# Substitutions in a Two-Helix Minibinder Against a DUF1844 Domain-Containing Protein

The target was a DUF1844 domain-containing protein from Myxococcia.

Target sequence: MKTEDKTNSNDSFPADEIPGINFSAFIFSLSHTANMQLEEAQNGGESGKAQLILAKQTIEILEMLKEKTQGNLERDEEKMLASLLFDLRMRFVEAKKKCI

Starting binder sequence: NNMSEKEKRKLLRAMLKVLKKNRRKTRREARRAYRAGKSAKNQFKLLIALLMIIHLSIQIAIVKKKLA

None of the binders described here was made or tested in the laboratory; the structures and the effects on binding are all computed predictions.

## F44 and L51 on helix 2, and the N-terminal loop

The first variant carried F44Y, on the binder's second helix. In the starting design, which served as the first parent, F44 packed against F28 of the target. The substitution seemed to help binding, according to the prediction, and Y44 was carried forward into the new parent. The modelled tyrosine made only light contact with the target's A25 and F28, less than the phenylalanine had made. The contacts therefore do not account for the gain. At most, they suggest that the added hydroxyl, which makes the ring more polar, was acceptable here.

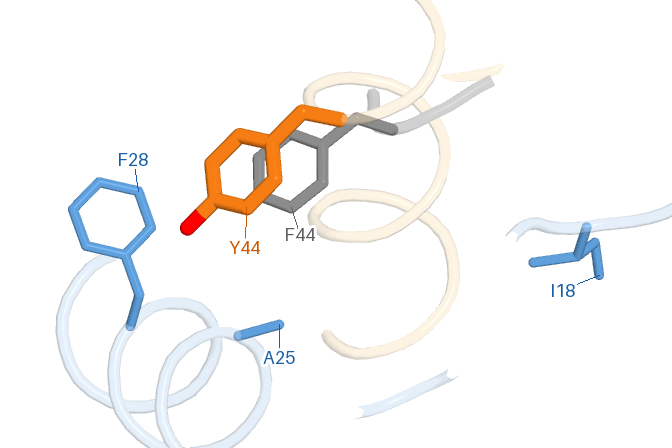
Close-up of F44Y with the target's I18, A25 and F28; the old side chain is gray, the new one orange and the target's residues blue. Only one of the repeated predictions is pictured each time, with dashes for its possible hydrogen bonds; the text follows the consensus of the predictions, so the two can differ.

The next variant carried L51K, one helical turn or so beyond Y44. In the parent, L51 packed against I21, A25 and S29 of the target. Basically, L51K pushed predicted binding downward, and by a large margin, so L51 was kept. The lysine still lay against A25 and S29 but no longer met I21, and the binder's K21 lost its salt bridge to the target's E40. The likely reason is charge: lysine was placed where leucine had met the nonpolar side chains of I21 and A25.

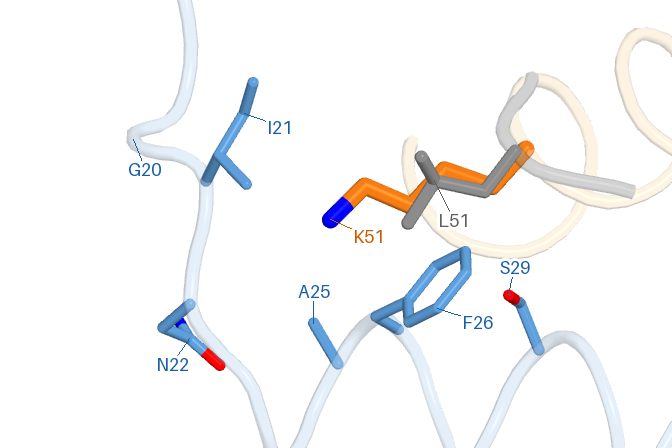
Close-up of L51K with the target's G20, I21, N22, A25, F26 and S29.

N2L changed a residue in the loop that precedes the binder's first helix. N2 had no lasting contact with the target. The substitution likely left complex formation unaffected, by prediction, and the parent stayed as it was. L2 made no lasting contact either, although Q43, elsewhere on the binder, now packed against the target's I18. A residue this far from the target probably has little direct say in binding, whether polar or greasy.

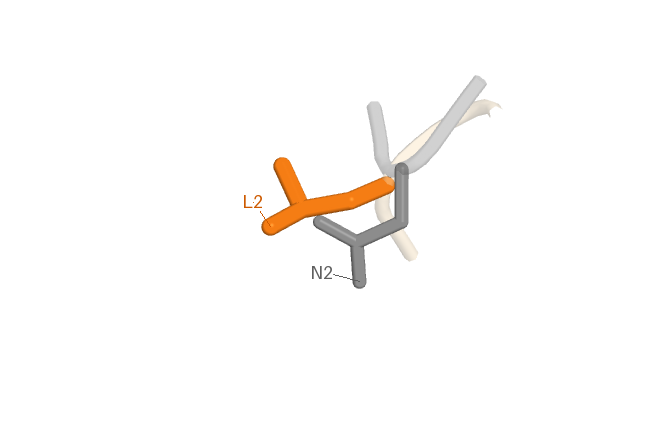
Close-up of N2L, where no target residue is close enough to be drawn.

## T26 on helix 1 and M52 on helix 2

T26Y was placed near the end of the binder's first helix, where T26 lightly brushed the target's M36. Judged against the parent, T26Y conferred strongly diminished predicted binding to the target, and T26 was retained. The model could not settle the tyrosine in a reliable position, so no contacts can be assigned to it. One plausible reading is that the large, rigid ring did not fit at this site.

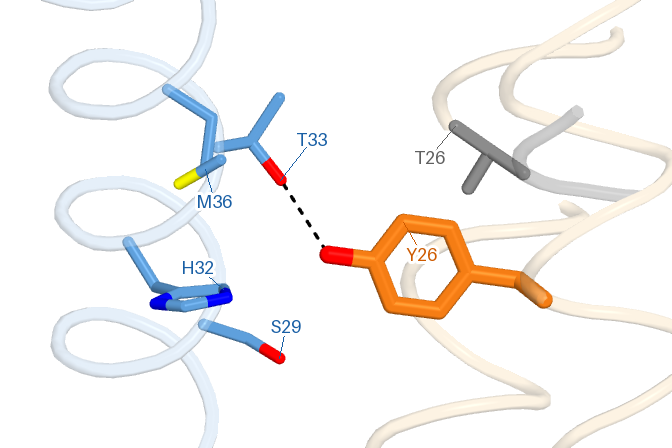
Close-up of T26Y with the target's S29, H32, T33 and M36.

M52K was made on the second helix, where M52 packed against S29, H32 and T33 of the target. The lysine seemed to hurt binding, with a large predicted loss, and M52 stayed. K52 kept its contact with S29, gained a hydrogen bond to H32 and gave up T33. Nearby, the binder's H55 now packed against the target's T58 but lost its hydrogen bond to that residue. The new hydrogen bond evidently did not compensate, perhaps because a charged side chain had replaced an uncharged one in close contact with the target.

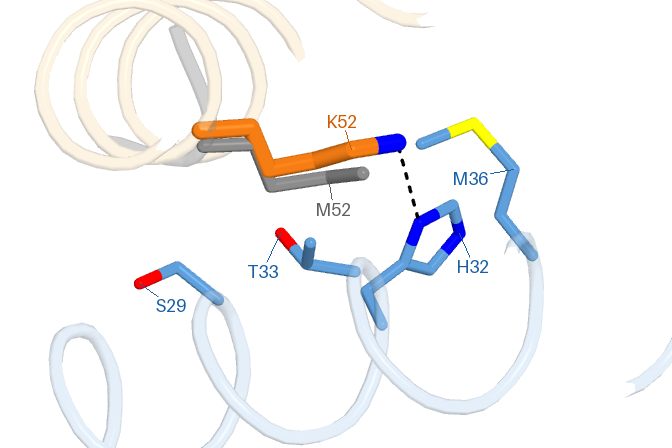
Close-up of M52K with the target's S29, H32, T33 and M36.

T26M returned to position 26, where T26 made its light contact with M36. Basically, T26M pushed predicted binding nowhere, and the parent was unchanged. M26 touched the target's M36 as lightly as the threonine had, while the binder's Y34 gained packing against F13. Methionine is also larger than threonine, but it is flexible and has no ring, which may be why it was accommodated when tyrosine was not.

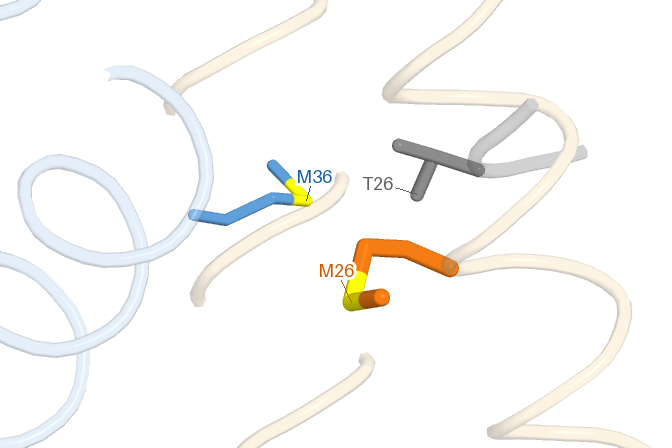
Close-up of T26M with the target's M36.

## Paired substitutions at L11/L47, Q43/L51 and L50/L51

L11I/L47Q altered both helices at once. In the parent, L11 on helix 1 packed against A50 and I53 of the target, and L47 on helix 2 packed against A25. The pair likely left complex formation unaffected, by prediction, and neither substitution was kept. I11 made only light contact with K49 and I53, whereas Q47 packed against P19 and A25 and its side chain hydrogen-bonded to the backbone of the target's G20. The polar contact may have offset the thinner packing at position 11, but the two effects were not separated.

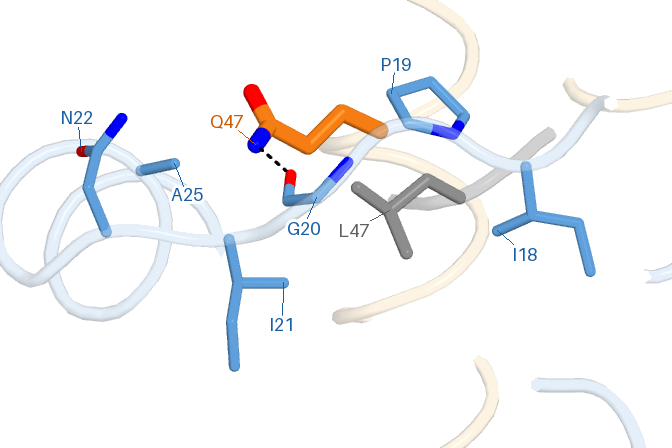
Close-up of L47Q with the target's I18, P19, G20, I21, N22 and A25.

Q43M/L51E combined two positions on the second helix. Q43 had grazed the target's P19, and L51 was packed against I21, A25 and S29. Judged against the parent, the pair conferred severely diminished predicted binding to the target, and both original residues stayed. M43 packed against I18, and L47 gained contact with I21, but E51 kept only I21 of its three partners. A negative charge beside nonpolar residues is a likely contributor, in line with the result for L51K, though the share due to Q43M remains unknown.

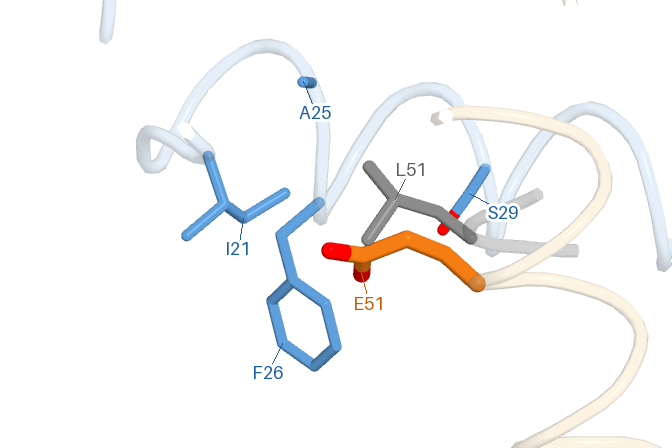
Close-up of L51E with the target's I21, A25, F26 and S29.

L50G/L51V changed neighboring residues on the same helix. L50 made slight contact with the target's I18, and L51 held its usual place against I21, A25 and S29. The pair seemed to hurt binding in the prediction, and it was not carried forward. G50 touched nothing lasting, while V51 packed against I21, F26 and S29. Elsewhere, V18 gained A50, and H55 packed against T58 but lost its hydrogen bond there. Glycine tends to loosen helices, which may have contributed, but the pair does not show which substitution was responsible.

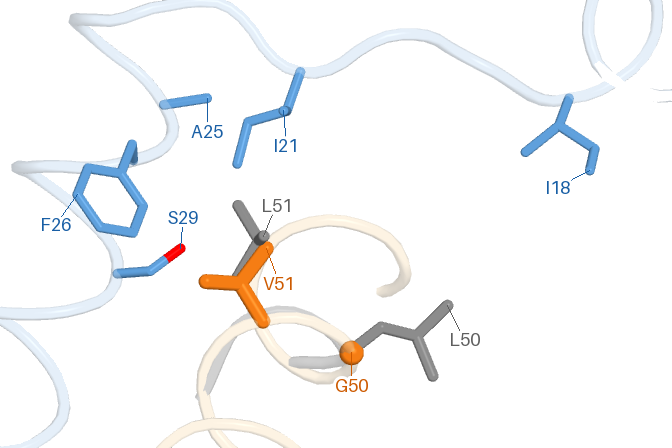
Close-up of L51V and L50G with the target's I18, I21, A25, F26 and S29.

## H55 and Q43 on helix 2

H55Y was made toward the far end of the second helix. H55 packed against L30 and T33 of the target and hydrogen-bonded to T58. Basically, H55Y pushed predicted binding downward, and steeply, so H55 was retained. Y55 nevertheless kept L30, T33 and the hydrogen bond to T58, and it added packing against T58 and I61. The listed contacts do not explain the loss. The greater bulk of tyrosine may have carried a cost that they do not reveal.

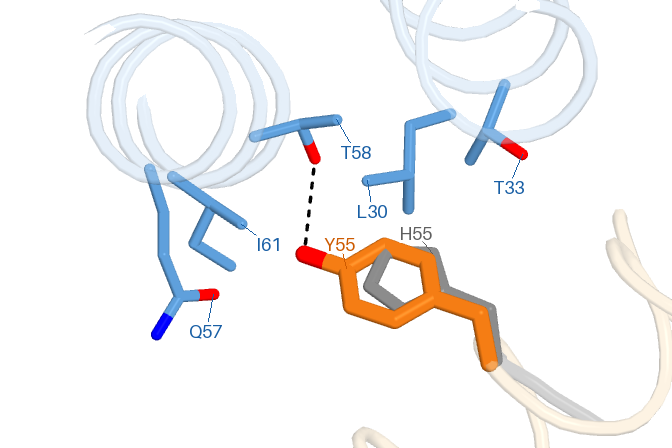
Close-up of H55Y with the target's L30, T33, Q57, T58 and I61.

Q43R was placed at the opposite end of that helix, near its start, where Q43 only grazed the target's P19. The substitution likely favored complex formation, by prediction, and R43 joined Y44 in the new parent. The arginine packed more fully against P19. On helix 1, A30 and Y34 both gained packing against the target's F13, and Y34 formed a hydrogen bond to E17. Arginine is longer than glutamine and positively charged, which probably suits a site close to both a proline and the acidic E17.

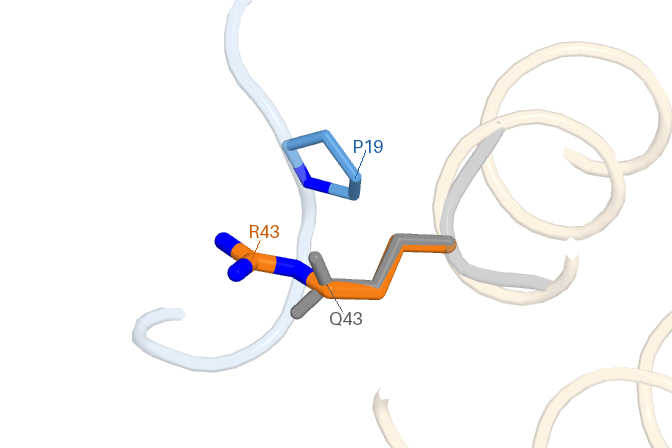
Close-up of Q43R with the target's P19, the old binder laid onto the new pose.

## M52 and L51 on helix 2, and V18 on helix 1

M52K was then examined again, this time in the parent carrying R43 and Y44. M52 still packed against S29, H32 and T33 of the target. Judged against this parent, M52K conferred diminished predicted binding to the target, and M52 remained. The lysine behaved as before, lying against S29 and H32 with a hydrogen bond to H32, while H55 gained packing against T58. The loss was smaller than in the earlier parent but ran in the same direction, again consistent with a penalty for placing a charge here.

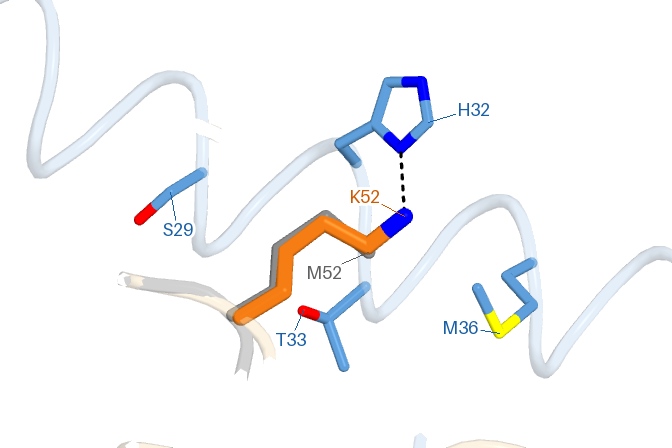
Close-up of M52K in the later parent, with the target's S29, H32, T33 and M36.

L51S replaced the leucine that packed against the target's I21, A25 and S29 with a small polar residue. It seemed not to matter for binding, as predicted, and L51 was kept. S51 gave up the packing but formed a hydrogen bond to S29. Serine, unlike lysine or glutamate, carries no charge, and this may be why the site tolerated it even without the leucine's nonpolar contacts.

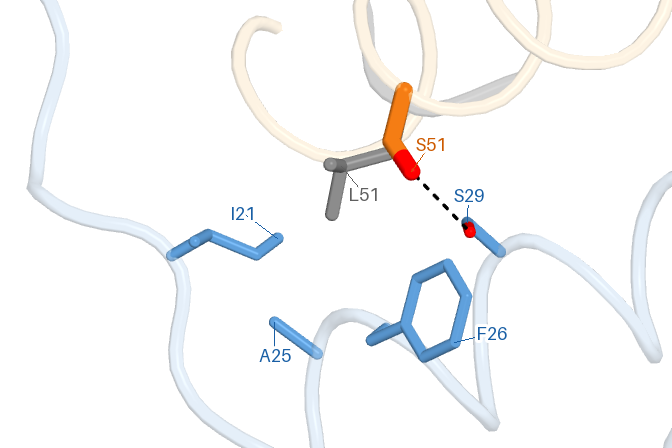
Close-up of L51S with the target's I21, A25, F26 and S29.

V18K was made in the middle of the first helix, where V18 packed against S47 and Q51 of the target. Basically, V18K pushed predicted binding downward, again by a large margin, and V18 stayed. K18 still met S47 and Q51, but three polar contacts elsewhere disappeared: N22 to Q51, K25 to E40 and K38 to E17. Introducing a charge in place of a nonpolar side chain probably disturbed the interface beyond position 18 itself.

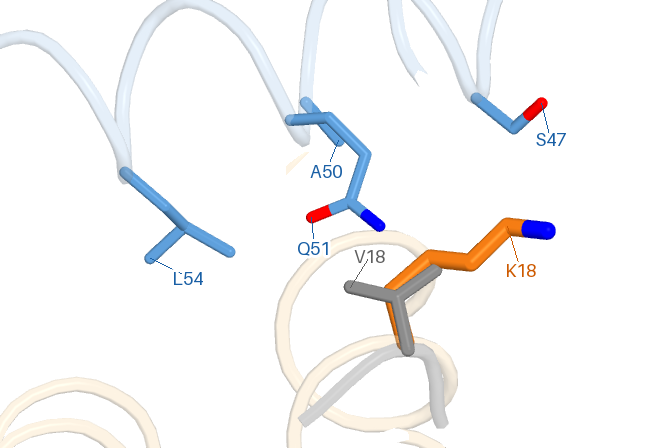
Close-up of V18K with the target's S47, A50, Q51 and L54.

## L50/L51, Q59 and L19/M52

L50F/L51K paired a larger ring with a charge. In the current parent, L50 packed against F13 and I18 of the target, and L51 against I21, A25 and S29. The pair likely disfavored complex formation, with a large predicted loss, and was not carried forward. F50 had no lasting contact, K51 kept only A25 and S29, and the contacts of A30 and Y34 with F13 and E17 vanished, although V18 gained A50. The lysine is a probable contributor, since L51K was costly alone; the effect of L50F was not isolated.

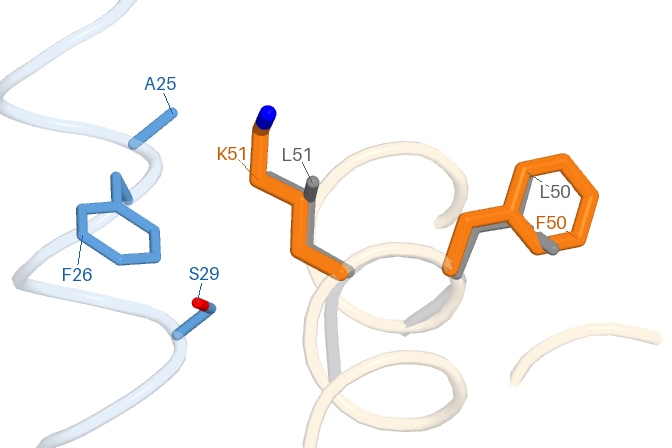
Close-up of L51K and L50F with the target's A25, F26 and S29, the old binder laid onto the new pose.

Q59V was made near the C-terminal end of the second helix, where Q59 lightly touched Q37, L54, Q57 and T58 of the target. Judged against the parent, Q59V conferred diminished predicted binding to the target, and Q59 was retained. V59 made only faint contact with L54, and the distant contacts of A30 and Y34 with F13 and E17 were lost. Valine's side chain cannot form hydrogen bonds, which probably makes it a poorer match for the polar side chains of Q37, Q57 and T58.

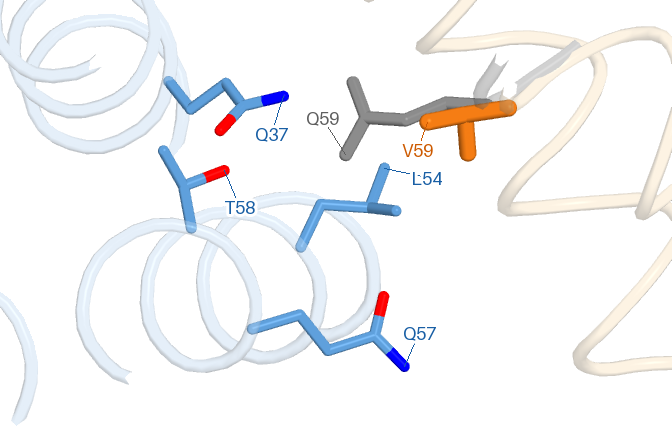
Close-up of Q59V with the target's Q37, L54, Q57 and T58.

L19A/M52A trimmed one residue on each helix. L19 packed against the target's L54, and M52 against S29, H32 and T33. The pair seemed to help binding, by prediction, and both alanines were carried forward. A19 and A52 kept only light contacts, with L54 and with S29 and T33 respectively. Around them, V18 gained packing against A50, I48 gained packing against H32, and E29 formed a hydrogen bond to H32. Smaller side chains may have let these neighbors approach more closely, but the benefit cannot be assigned to either alanine alone.

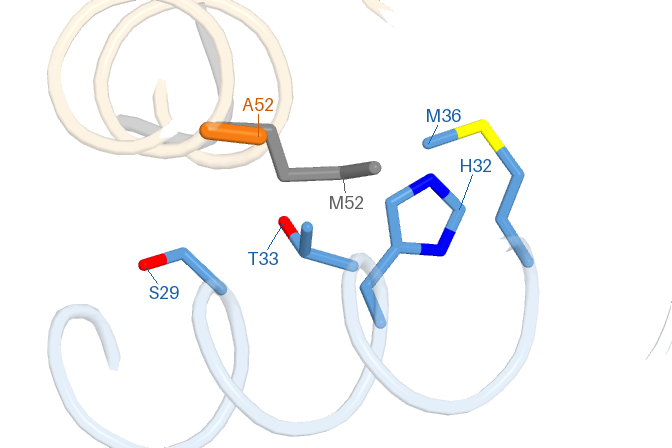
Close-up of M52A with the target's S29, H32, T33 and M36.

## The final design

The best design overall carried L19A/Q43R/F44Y/M52A relative to the start, and its predicted binding was far better than that of the starting design.

Final binder sequence: NNMSEKEKRKLLRAMLKVAKKNRRKTRREARRAYRAGKSAKNRYKLLIALLAIIHLSIQIAIVKKKLA

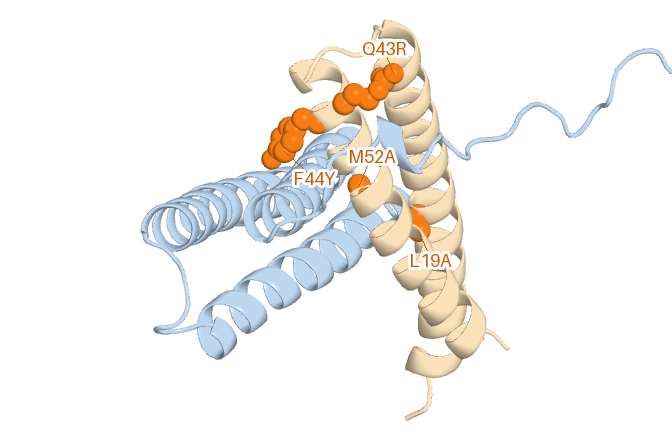
The whole final complex, with the target pale blue, the binder pale orange and the side chains that differ from the start shown as orange spheres.

## What this target wants from a binder

In the final model, the nonpolar core of the interface came from both helices. L11, M15 and V18 lined the target's S47, A50, Q51 and I53, while L47, I48, L50, L51 and L56 covered the stretch from F13 to M36. The predictions favor keeping this surface free of new charge: lysine was costly at positions 18, 51 and 52, each tested singly. Position 51 did not strictly require leucine, since serine was predicted to do about as well. Position 52 did not require methionine, although alanine was tested there only together with L19A.

Charge was better placed at the edges. R43 was favored near P19 and E17, and in the final model it formed a salt bridge to E17. K21 and K25 paired with the target's E40, and R27 and R31 with D11, but these four positions were never varied.

Size and polarity also mattered locally. Position 26 accepted threonine or methionine but not tyrosine. H55 was preferred to tyrosine for reasons the contacts leave open. Q59 was preferred to valine, and in the final model it hydrogen-bonded to Q37, Q57, T58 and the backbone of L54. Tyrosine was favored over phenylalanine at position 44.

Overall, the predictions favor uncharged side chains across the center, positive charge facing E17, and polar groups near T58. They advise against adding bulk at positions 26 and 55, and against judging a substitution by its contacts alone.